The starting design is a 64-residue minibinder modelled against a bacterial trypsin-like serine protease.

Target sequence: MAAAADDDEIAPQEFGTSNHPFSTARADLFTAATNTQYPYRASGKLFFNDGAGTFVCSASLIKRGVVVTAAHCVSRFGQRRFYTNIRFVPGYRNGVAPFGTWTGVPIVMTSYFAGTDSCSTPGIVCANDVAVIRLTAQAAAFPGTRTGWYGYGFGGYGFTPSRINHITQIGYPVCLDNGQLMERNDSHGFTNLAQVNNTIIGSLMCGGSSGGPWLVNFGIRPALTGTTSGSFAGSNVVVGTTSWGYISTAIKQQGASPFTSTNIVPLLNAACGSPVGPQCL

Starting design: MIKFGENSFEVVQEPDMDIEEFFELLEEITEYFEDSDDDDDYELVAMSPDEDGLSIAYFKRKEK

Computed backbone of the complex, before any changes:
């Protein structure tokens, strides 16, 4: 029959990685303004400069005024400097900033900044490709007041004892819709111990998706009838951010550094300050 | 300059110090705390820029 499966969907042969089932689709539902609805609107596009060049990533809110992204979106591994002109646009769509454009102070793990991080591939597959951005208030407000924000989980939140989970990935990959529309990818993930405990998913995404959230229980929580939520029942919980993928376009996999008590927690503590500032209330 | 919080402190790169000199200072501070047995043990965890583009280093109190 003419509907036979296309061989292009067969898993790549390099490094023994298997096909990871995934479903990548545009988050925009045509006539619906999905990008302005929670939980989608807490995700956004990130812009930054490296010298004269303008580059893009993705990011999401995890506090009223704190964004999570990838460290490589705000600093080059080991070069002991930050990119400049870092701007977050929650709900970005086709050049429109429905909740404004926000600047802030990036914060990374020292090990990433100095190049001493534990990596299975230096600078690419690392333990701590995680960053937060403490946003600067505008008119004494932060974007999360209008957008809401996600929770965050670490230390295996959302994973089974067999080190598998289910991930909803949000981002703005330049290879899909020219990076102008929010994309959604759903995939099973697993922790790869040989890759510095990075989580691996299947995904159609590419560059530009870096820093986008990997979410457990994404969506609107249903009312329960005759059942319970089970373990890890928090809604919209970020457990990683897009970190790396393959140069080969035949390999439809991406990785994320694990959120741990030794990375996301100290990053948030630095962003929130002591006593806790309004960006974290 | 050094700013203190309840369980943390920050070290700010001085304008006339380059980044390599700053990391040498941070290594000295780290070694001081690694040699200490008291309750004021701290570790270097994070970096950020200040508004002038100089680096800030974040130290947090180690858990006992």
């Amino acid at each position: 029959m003419a509907a036979a499966a296309d061989d292009d969907e067969i898993a790549p042969q390099e490094f023994g990685t298997s096909n990871h089932p995934f479903s990548t689709a545009r988050a925009d539902l045509f006539t619906a303004a999905t990008n302005t609805q929670y939980p989608y609107r807490a995700s956004g596009k990130l812009f930054f400069n490296d010298g004269a060049g303008t580059f893009v990533c993705s990011a999401s809110l995890i506090k009223r005024g704190v964004v999570v992204t990838a460290a490589h979106c705000v600093s080059r591994f080991g070069q002991r400097r930050f990119y400049t002109n870092i701007r977050f646009v929650p709900g970005y769509r086709n050049g429109v900033a429905p909740f404004g454009t926000w600047t802030g102070v990036p914060i990374v793990m020292t090990s990433y900044f100095a190049g001493t991080d534990s990596c299975s591939t230096p600078g690419i597959v690392c333990a701590n490709d995680v960053a937060v951005i403490r946003l600067t208030a505008q008119a004494a407000a932060f974007p999360g007041t209008r957008t809401g924000w996600y929770g965050y989980g670490f230390g295996g939140y959302g994973f089974t004892p067999s080190r598998i989970n289910h991930i909803t990935q949000i981002g703005y990959p330049v290879c899909l819709d020219n990076g102008q529309l929010m994309e959604r990818n759903d995939s099973h993930g697993f922790t790869n111990l040989a890759q510095v405990n990075n989580t691996i998913i299947g995904s159609l995404m590419c560059g530009g998706s870096s820093g986008g959230p990997w979410l457990v229980n994404f969506g609107i929580r249903p009312a329960l009838t005759g059942t319970t939520s089970g373990s890890f029942a928090g809604s919209n919980v970020v457990v990683g951010t897009t970190s790396w993928g393959y140069i080969s376009t035949a390999i439809k996999q991406q990785g994320a550094s694990p959120f741990t008590s030794t990375n996301i927690v100290p990053l948030l503590n630095a962003a929130c300050g002591s006593p806790v500032g309004p960006q974290c209330l | 300059m050094i700013k203190f919080g309840e369980n943390s402190f920050e070290v700010v790169q001085e304008p006339d110090m380059d980044i390599e000199e700053f990391f040498e200072l941070l290594e000295e501070i780290t070694e001081y705390f690694e040699d200490s047995d008291d309750d004021d043990d701290y570790e270097l965890v994070a970096m950020s820029p200040d508004e002038d583009g100089l680096s800030i280093a974040y130290f947090k109190r180690k858990e006992k």

The binder's third strand lies along the target, with backbone hydrogen bonds from Val45 and Ala46 to target Thr110 and from Met47 to target Val108. Its first helix sets Phe23 between a target loop bearing Arg80 and a target helix bearing Thr110, Phe113 and Ala114, while its fourth strand reaches target Ala270 through Tyr58. All structures and binding effects described here are computed, and none has been measured.

## Round 1: positions 46, 48 and 55

The binder receives p.Ala46Val, p.Ser48Pro and p.Ser55Ala. Ala46 hydrogen-bonds to target Thr110, Ser48 rests against target Ile107, and Ser55 grazes target Phe113. The combination is predicted to be severely damaging, and no reliable pose emerges. Proline lacks a backbone NH and may distort the pairing strand, though its share cannot be separated from the others. The starting design remains the working design.

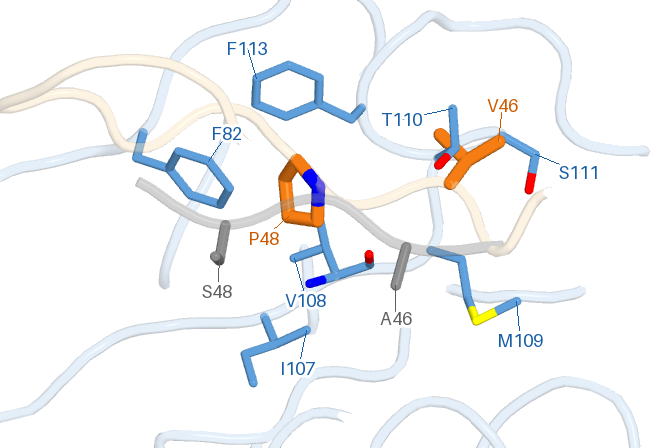
p.Ala46Val and p.Ser48Pro, overlaid on the earlier pose near target Ile107, Val108 and Thr110, with old side chains gray, new ones orange and target residues blue. Throughout, dashed lines are the polar contacts of just the one model drawn; the text counts only contacts that most of the models share.

## Round 2: position 23

The single mutation p.Phe23Ile replaces the binder ring that touches target Arg80, Thr110, Phe113 and Ala114. Predicted binding is far weaker, and the variant cannot be placed with confidence. A shorter, β-branched side chain probably cannot span this patch as a flat aromatic ring does, so Phe23 stays.

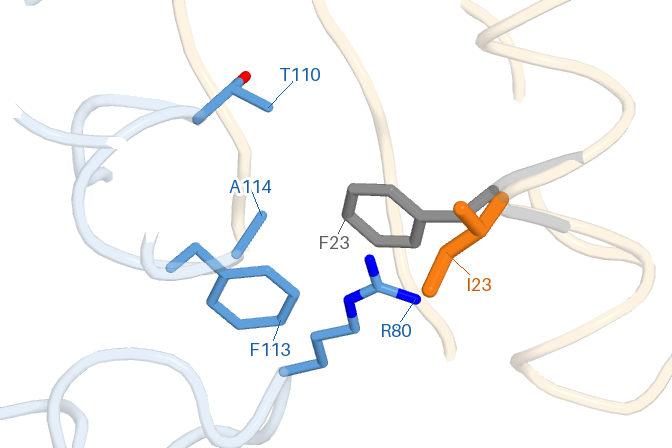
p.Phe23Ile, overlaid on the earlier pose beside target Arg80, Thr110, Phe113 and Ala114.

## Round 3: positions 20, 23 and 48

Here p.Glu20Asp, p.Phe23Met and p.Ser48Gly come together. Binder Glu20 only brushes target Arg80, Phe23 covers the neighbouring patch, and Ser48 meets target Ile107. Predicted affinity falls steeply, leaving no dependable pose. Methionine keeps hydrophobicity but gives up the ring, and glycine may loosen the strand; either could contribute. The variant is discarded.

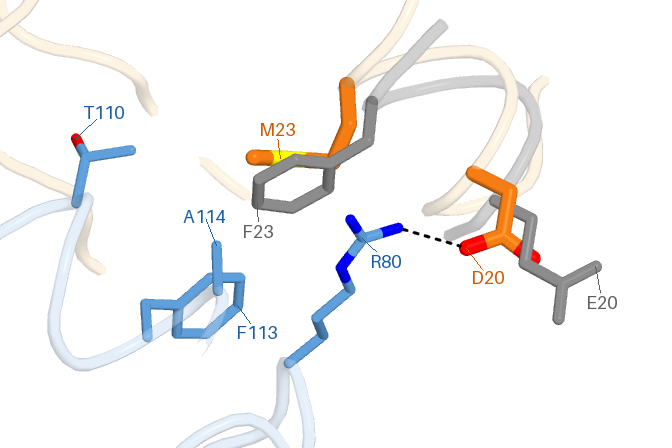
p.Phe23Met and p.Glu20Asp near target Arg80, Thr110, Phe113 and Ala114.

## Round 4: positions 6, 19 and 49

This round combines p.Glu6Leu, p.Ile19Glu and p.Pro49Lys. Binder Glu6 lightly touches target Ser274, Ile19 leans on target Arg80, and Pro49 sits against target Phe82, Val105 and Pro106. The predicted effect is negative, and the binding mode becomes uncertain. A charged lysine may suit the nonpolar surface at Phe82 poorly, but it is not tested alone. The working design is unchanged.

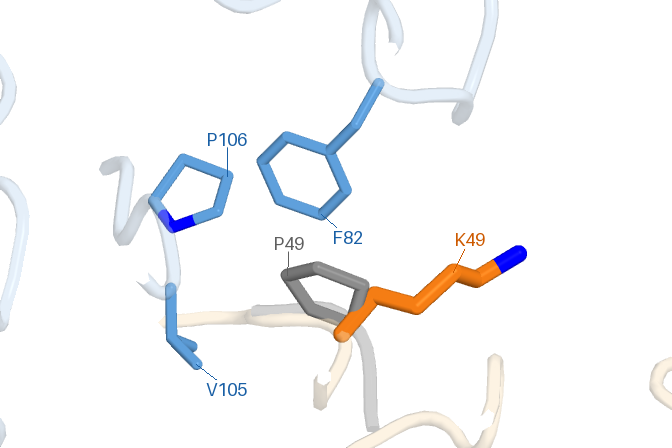
p.Pro49Lys beside target Phe82, Val105 and Pro106.

## Round 5: positions 34, 40 and 45

The mutations are p.Glu34Asp, p.Asp40Ile and p.Val45Glu. Of the original binder residues, only Val45 makes steady contact, pairing with the backbone of target Thr110 and touching target Pro266. Predicted binding is weaker, with no trustworthy pose, and the set is dropped. Glutamate could in principle keep the backbone bond, but it plausibly fits the proline ring less well than a compact valine.

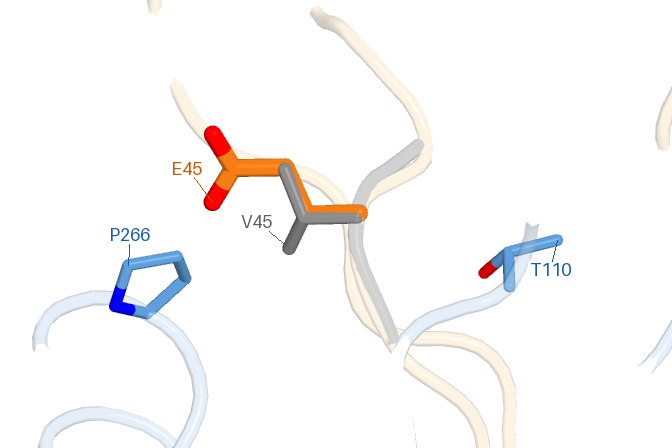
p.Val45Glu beside target Thr110 and Pro266.

## Round 6: positions 23, 48 and 49

With p.Phe23Gln, p.Ser48Phe and p.Pro49Ile, the binder changes its contacts with the target's Phe113 patch, Ile107 and the surface around Phe82, respectively. Predicted affinity drops sharply and the complex is poorly defined. Glutamine puts a polar group on a largely nonpolar patch, and phenylalanine may crowd the space serine occupies. These changes obscure any effect of Ile49, and none is retained.

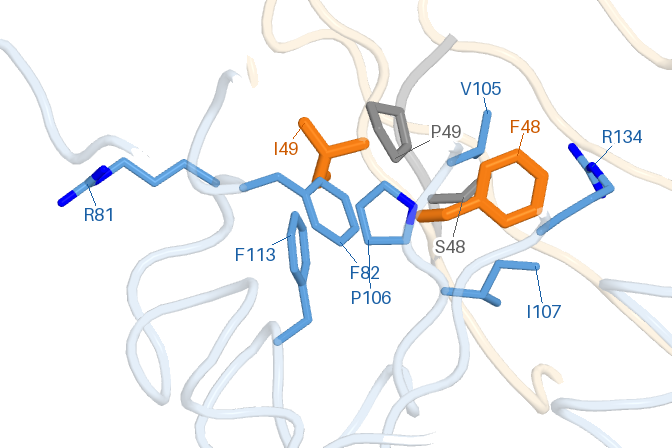
p.Pro49Ile and p.Ser48Phe, overlaid on the earlier pose near target Phe82, Val105, Pro106 and Ile107.

## Round 7: positions 23, 47 and 58

Next come p.Phe23Met, p.Met47Lys and p.Tyr58Asn. Binder Phe23 and Met47 both lie against target Thr110 and Phe113, Met47 also pairs with target Val108, and Tyr58 touches target Ala270. The predicted effect is strongly negative, and no convincing pose is found. Removing two rings and introducing a charge beside Phe113 probably erodes the hydrophobic contact. The original residues are kept.

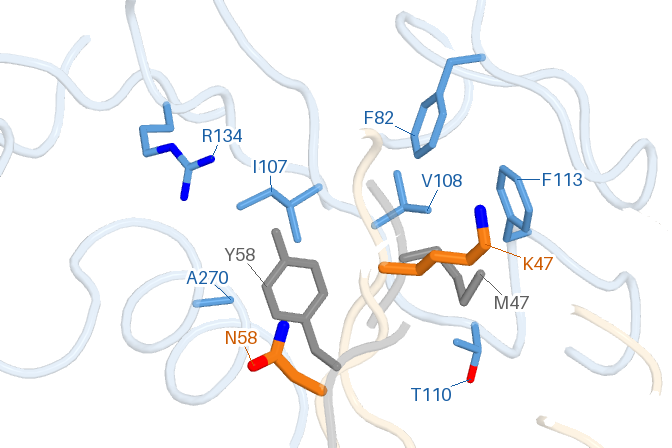
p.Met47Lys and p.Tyr58Asn near target Val108, Thr110, Phe113 and Ala270.

## Round 8: position 48

On its own, p.Ser48Asn alters the small binder residue next to target Ile107. It is predicted to be highly damaging, with no reliable placement of the binder, and is rejected. Size alone is an incomplete explanation, since the glycine variant also fares badly, albeit alongside other mutations. The site may need both serine's compactness and its hydroxyl.

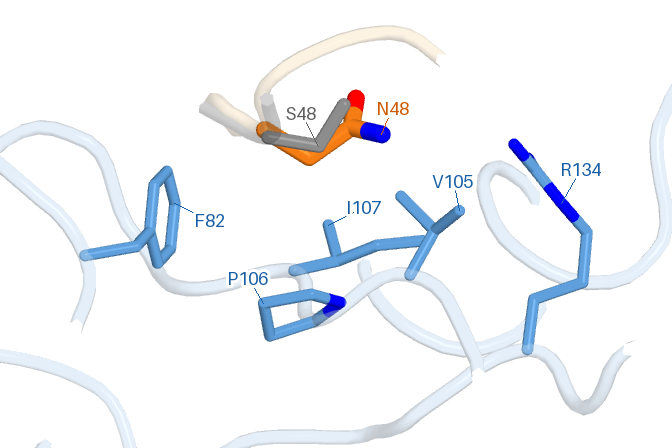
p.Ser48Asn near target Val105, Pro106, Ile107 and Arg134.

## Round 9: positions 20, 44 and 58

The binder takes p.Glu20Arg, p.Leu44Met and p.Tyr58Arg, at residues that respectively skim target Arg80, press on target Thr110 and contact target Ala270. Predicted affinity falls, and the pose is unresolved. The new arginines may be repelled by target Arg80 and Arg134, although no modelled contact confirms this. The working design stays as it is.

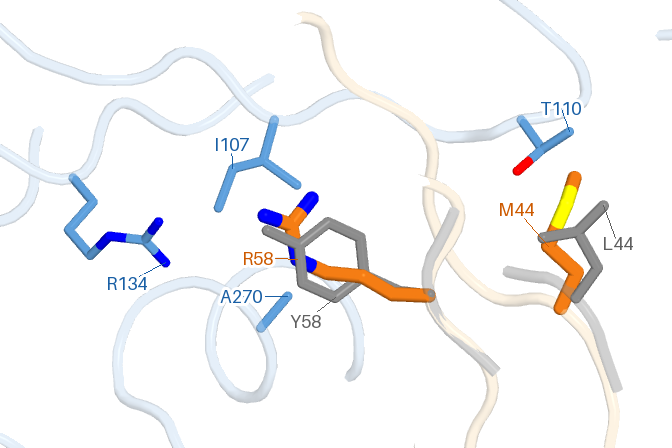
p.Tyr58Arg and p.Leu44Met, overlaid on the earlier pose near target Ile107, Thr110, Arg134 and Ala270.

## Round 10: position 9

The mutation p.Phe9Ile falls in the binder's second strand, where Phe9 has no steady target contact. It is predicted to be tolerated, with binding essentially unchanged. Ile9 also stays clear of the target, consistent with a neutral exchange of hydrophobic residues away from the interface. It is not adopted at this stage.

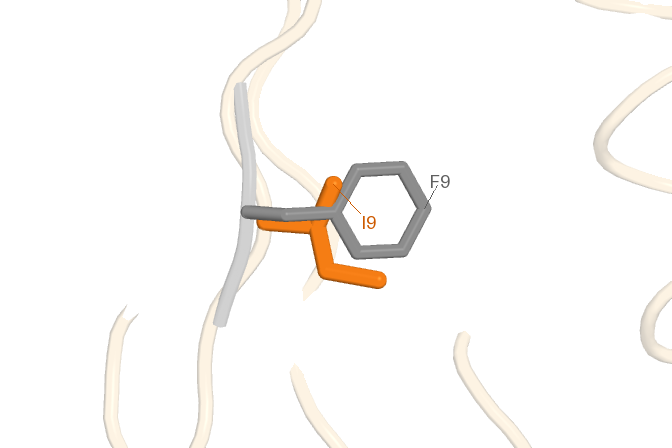
p.Phe9Ile, with no target residue close enough to be drawn.

## Round 11: positions 20, 48 and 49

This variant carries p.Glu20Met, p.Ser48Asp and p.Pro49Glu. Binder Glu20 makes marginal contact with target Arg80, while Ser48 and Pro49 face target Ile107 and the Phe82, Val105 and Pro106 cluster. Predicted binding is much weaker, and the binder has no well-supported position. Adjacent carboxylates would likely be costly to bury against these nonpolar residues. The set is abandoned.

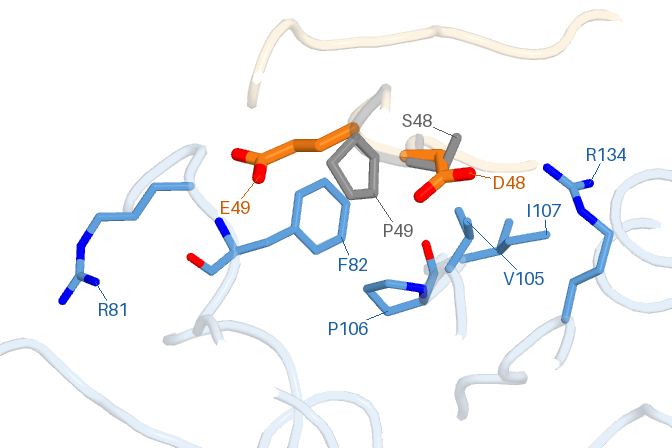
p.Ser48Asp and p.Pro49Glu, overlaid on the earlier pose near target Phe82, Val105, Pro106 and Ile107.

## Round 12: positions 23, 45 and 55

The mutations p.Phe23Leu, p.Val45Met and p.Ser55Phe replace the binder's ring at the target's Phe113 patch, its valine against target Thr110 and Pro266, and a serine just reaching target Phe113. Together they are predicted to be very damaging, and yield no credible pose. Loss of the ring could suffice, judging from round 2, though added bulk at the other sites may also interfere. Nothing is carried forward.

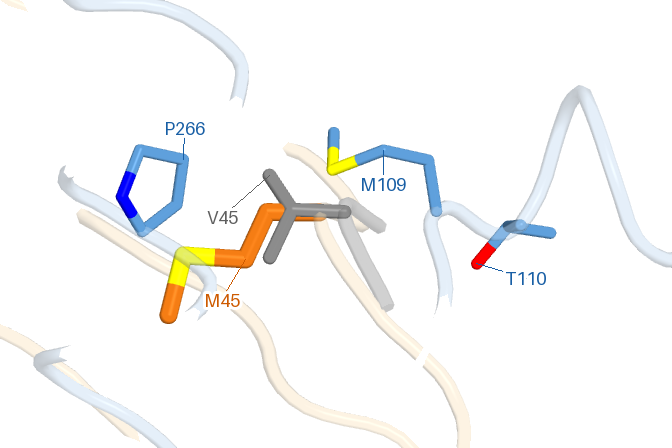
p.Val45Met beside target Met109, Thr110 and Pro266.

## Round 13: positions 17, 18 and 60

Here the binder receives p.Met17Glu, p.Asp18Thr and p.Lys60Glu. Met17 and Asp18 lie in a loop without steady target contact, and Lys60 grazes target Pro266. Predicted affinity rises. Glu60 now rests against target Pro266 and Asn269 and hydrogen-bonds to the latter, whose amide can donate to a carboxylate. The loop residues still make no lasting contact, so Glu60 is the likeliest contributor, though it is not isolated. All three mutations enter the working design.

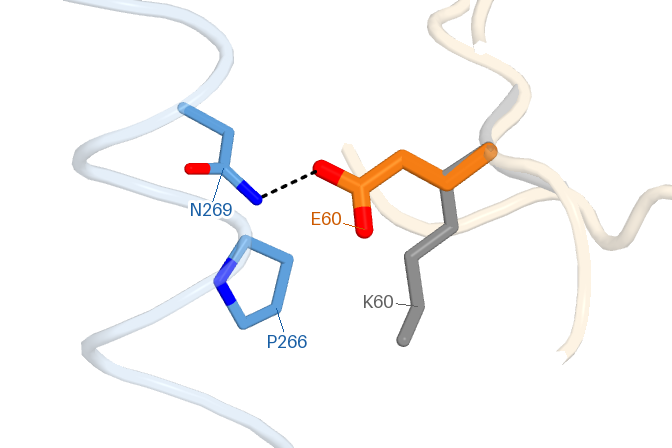
p.Lys60Glu beside target Pro266 and Asn269.

## Round 14: positions 22, 41 and 49

To the updated design are added p.Phe22Leu, p.Asp41Thr and p.Pro49Leu. Among the replaced binder residues, only Pro49 steadily touches the target, at Phe82, Val105 and Pro106. The combination is predicted to be advantageous and becomes the working design.

Leu49 contacts target Phe82 and Pro106 but not Val105, while Leu22 and Thr41 remain off the interface. Binder Ser48 gains a hydrogen bond to the backbone of target Pro106. Meanwhile binder Ile19 loses target Arg80, and Glu60 keeps its hydrogen bond to target Asn269 but loses the packing there. Leucine may preserve nonpolar contact while freeing the strand to settle, although the gain belongs to the set as a whole.

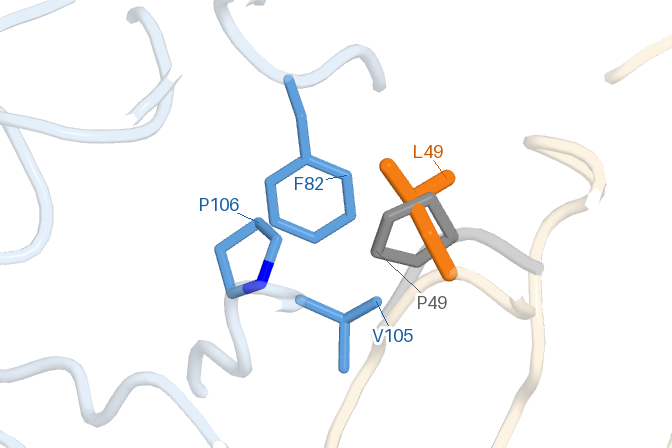
p.Pro49Leu beside target Phe82, Val105 and Pro106.

## Round 15: position 9

The mutation p.Phe9Ile is now made in the updated binder, where Phe9 still lacks steady target contact. This time predicted binding is stronger, and the mutation joins the working design. Ile9 gains no lasting contact, so the interface does not explain the result. The contrast with round 10 may reflect altered packing within the binder, or variability in the prediction.

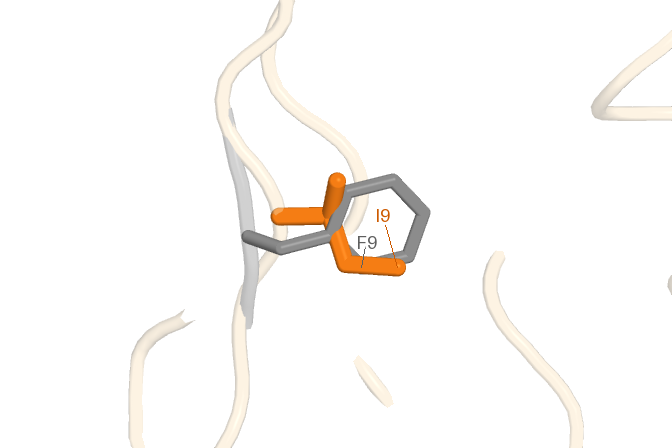
p.Phe9Ile, again with no target residue near enough to be drawn.

## Round 16: positions 10, 23 and 33

This round introduces p.Glu10Ile, p.Phe23Leu and p.Phe33Tyr. Binder Glu10 and Phe33 have no steady target contact, whereas Phe23 touches target Arg80, Thr110, Phe113 and Ala114. The predicted effect is markedly negative, and the working design is retained.

Leu23 merely brushes target Arg80, and Ile10 and Tyr33 stay off the interface. Binder Leu49 loses target Pro106, and new hydrogen bonds from binder Glu51 to target Thr136 and from binder Tyr58 to target Arg134 do not compensate. Loss of the ring is the probable cause, in keeping with every other variant at position 23.

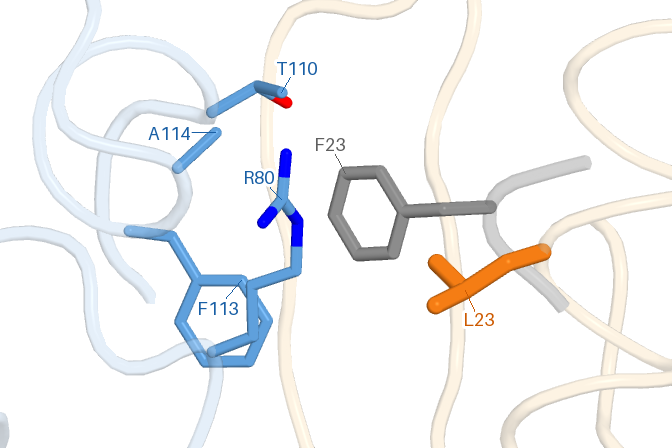
p.Phe23Leu near target Arg80, Thr110, Phe113 and Ala114.

## The resulting design

The best design is that of round 15, carrying p.Phe9Ile, p.Met17Glu, p.Asp18Thr, p.Phe22Leu, p.Asp41Thr, p.Pro49Leu and p.Lys60Glu. Its predicted binding is far stronger than that of the starting design, and its interface is modelled with confidence.

Final design: MIKFGENSIEVVQEPDETIEELFELLEEITEYFEDSDDDDTYELVAMSLDEDGLSIAYFERKEK

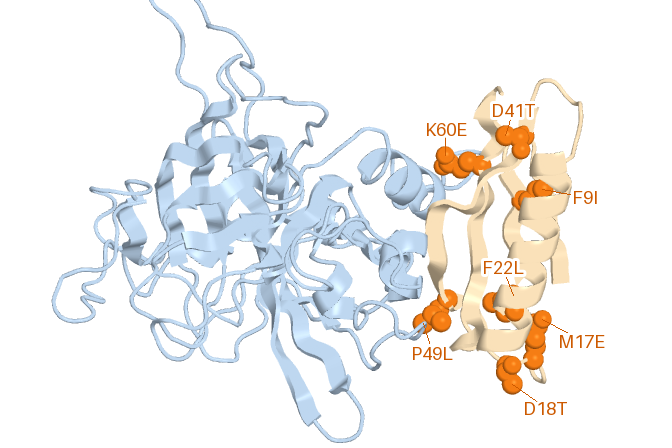
The whole final complex, with the target pale blue, the binder pale orange and side chains that differ from the start shown as orange spheres.

The predictions favor a binder whose strand, through residues 45 to 47, hydrogen-bonds to target Val108 and Thr110. Single mutations most clearly support an aromatic phenylalanine at binder position 23, covering target Arg80, Thr110, Phe113 and Ala114, and a small serine at 48, beside target Ile107 and bonded to the Pro106 backbone. With evidence only from combined mutations, they favor nonpolar Leu44, Val45, Ala46 and Met47 along the strand, leucine at 49 against target Phe82 and Pro106, tyrosine at 58 against target Ala270, and a hydrogen-bond acceptor such as glutamate at 60 facing target Asn269. They argue against giving up the ring at 23, replacing Ser48, or placing charges at 45, 47, 49 or 58.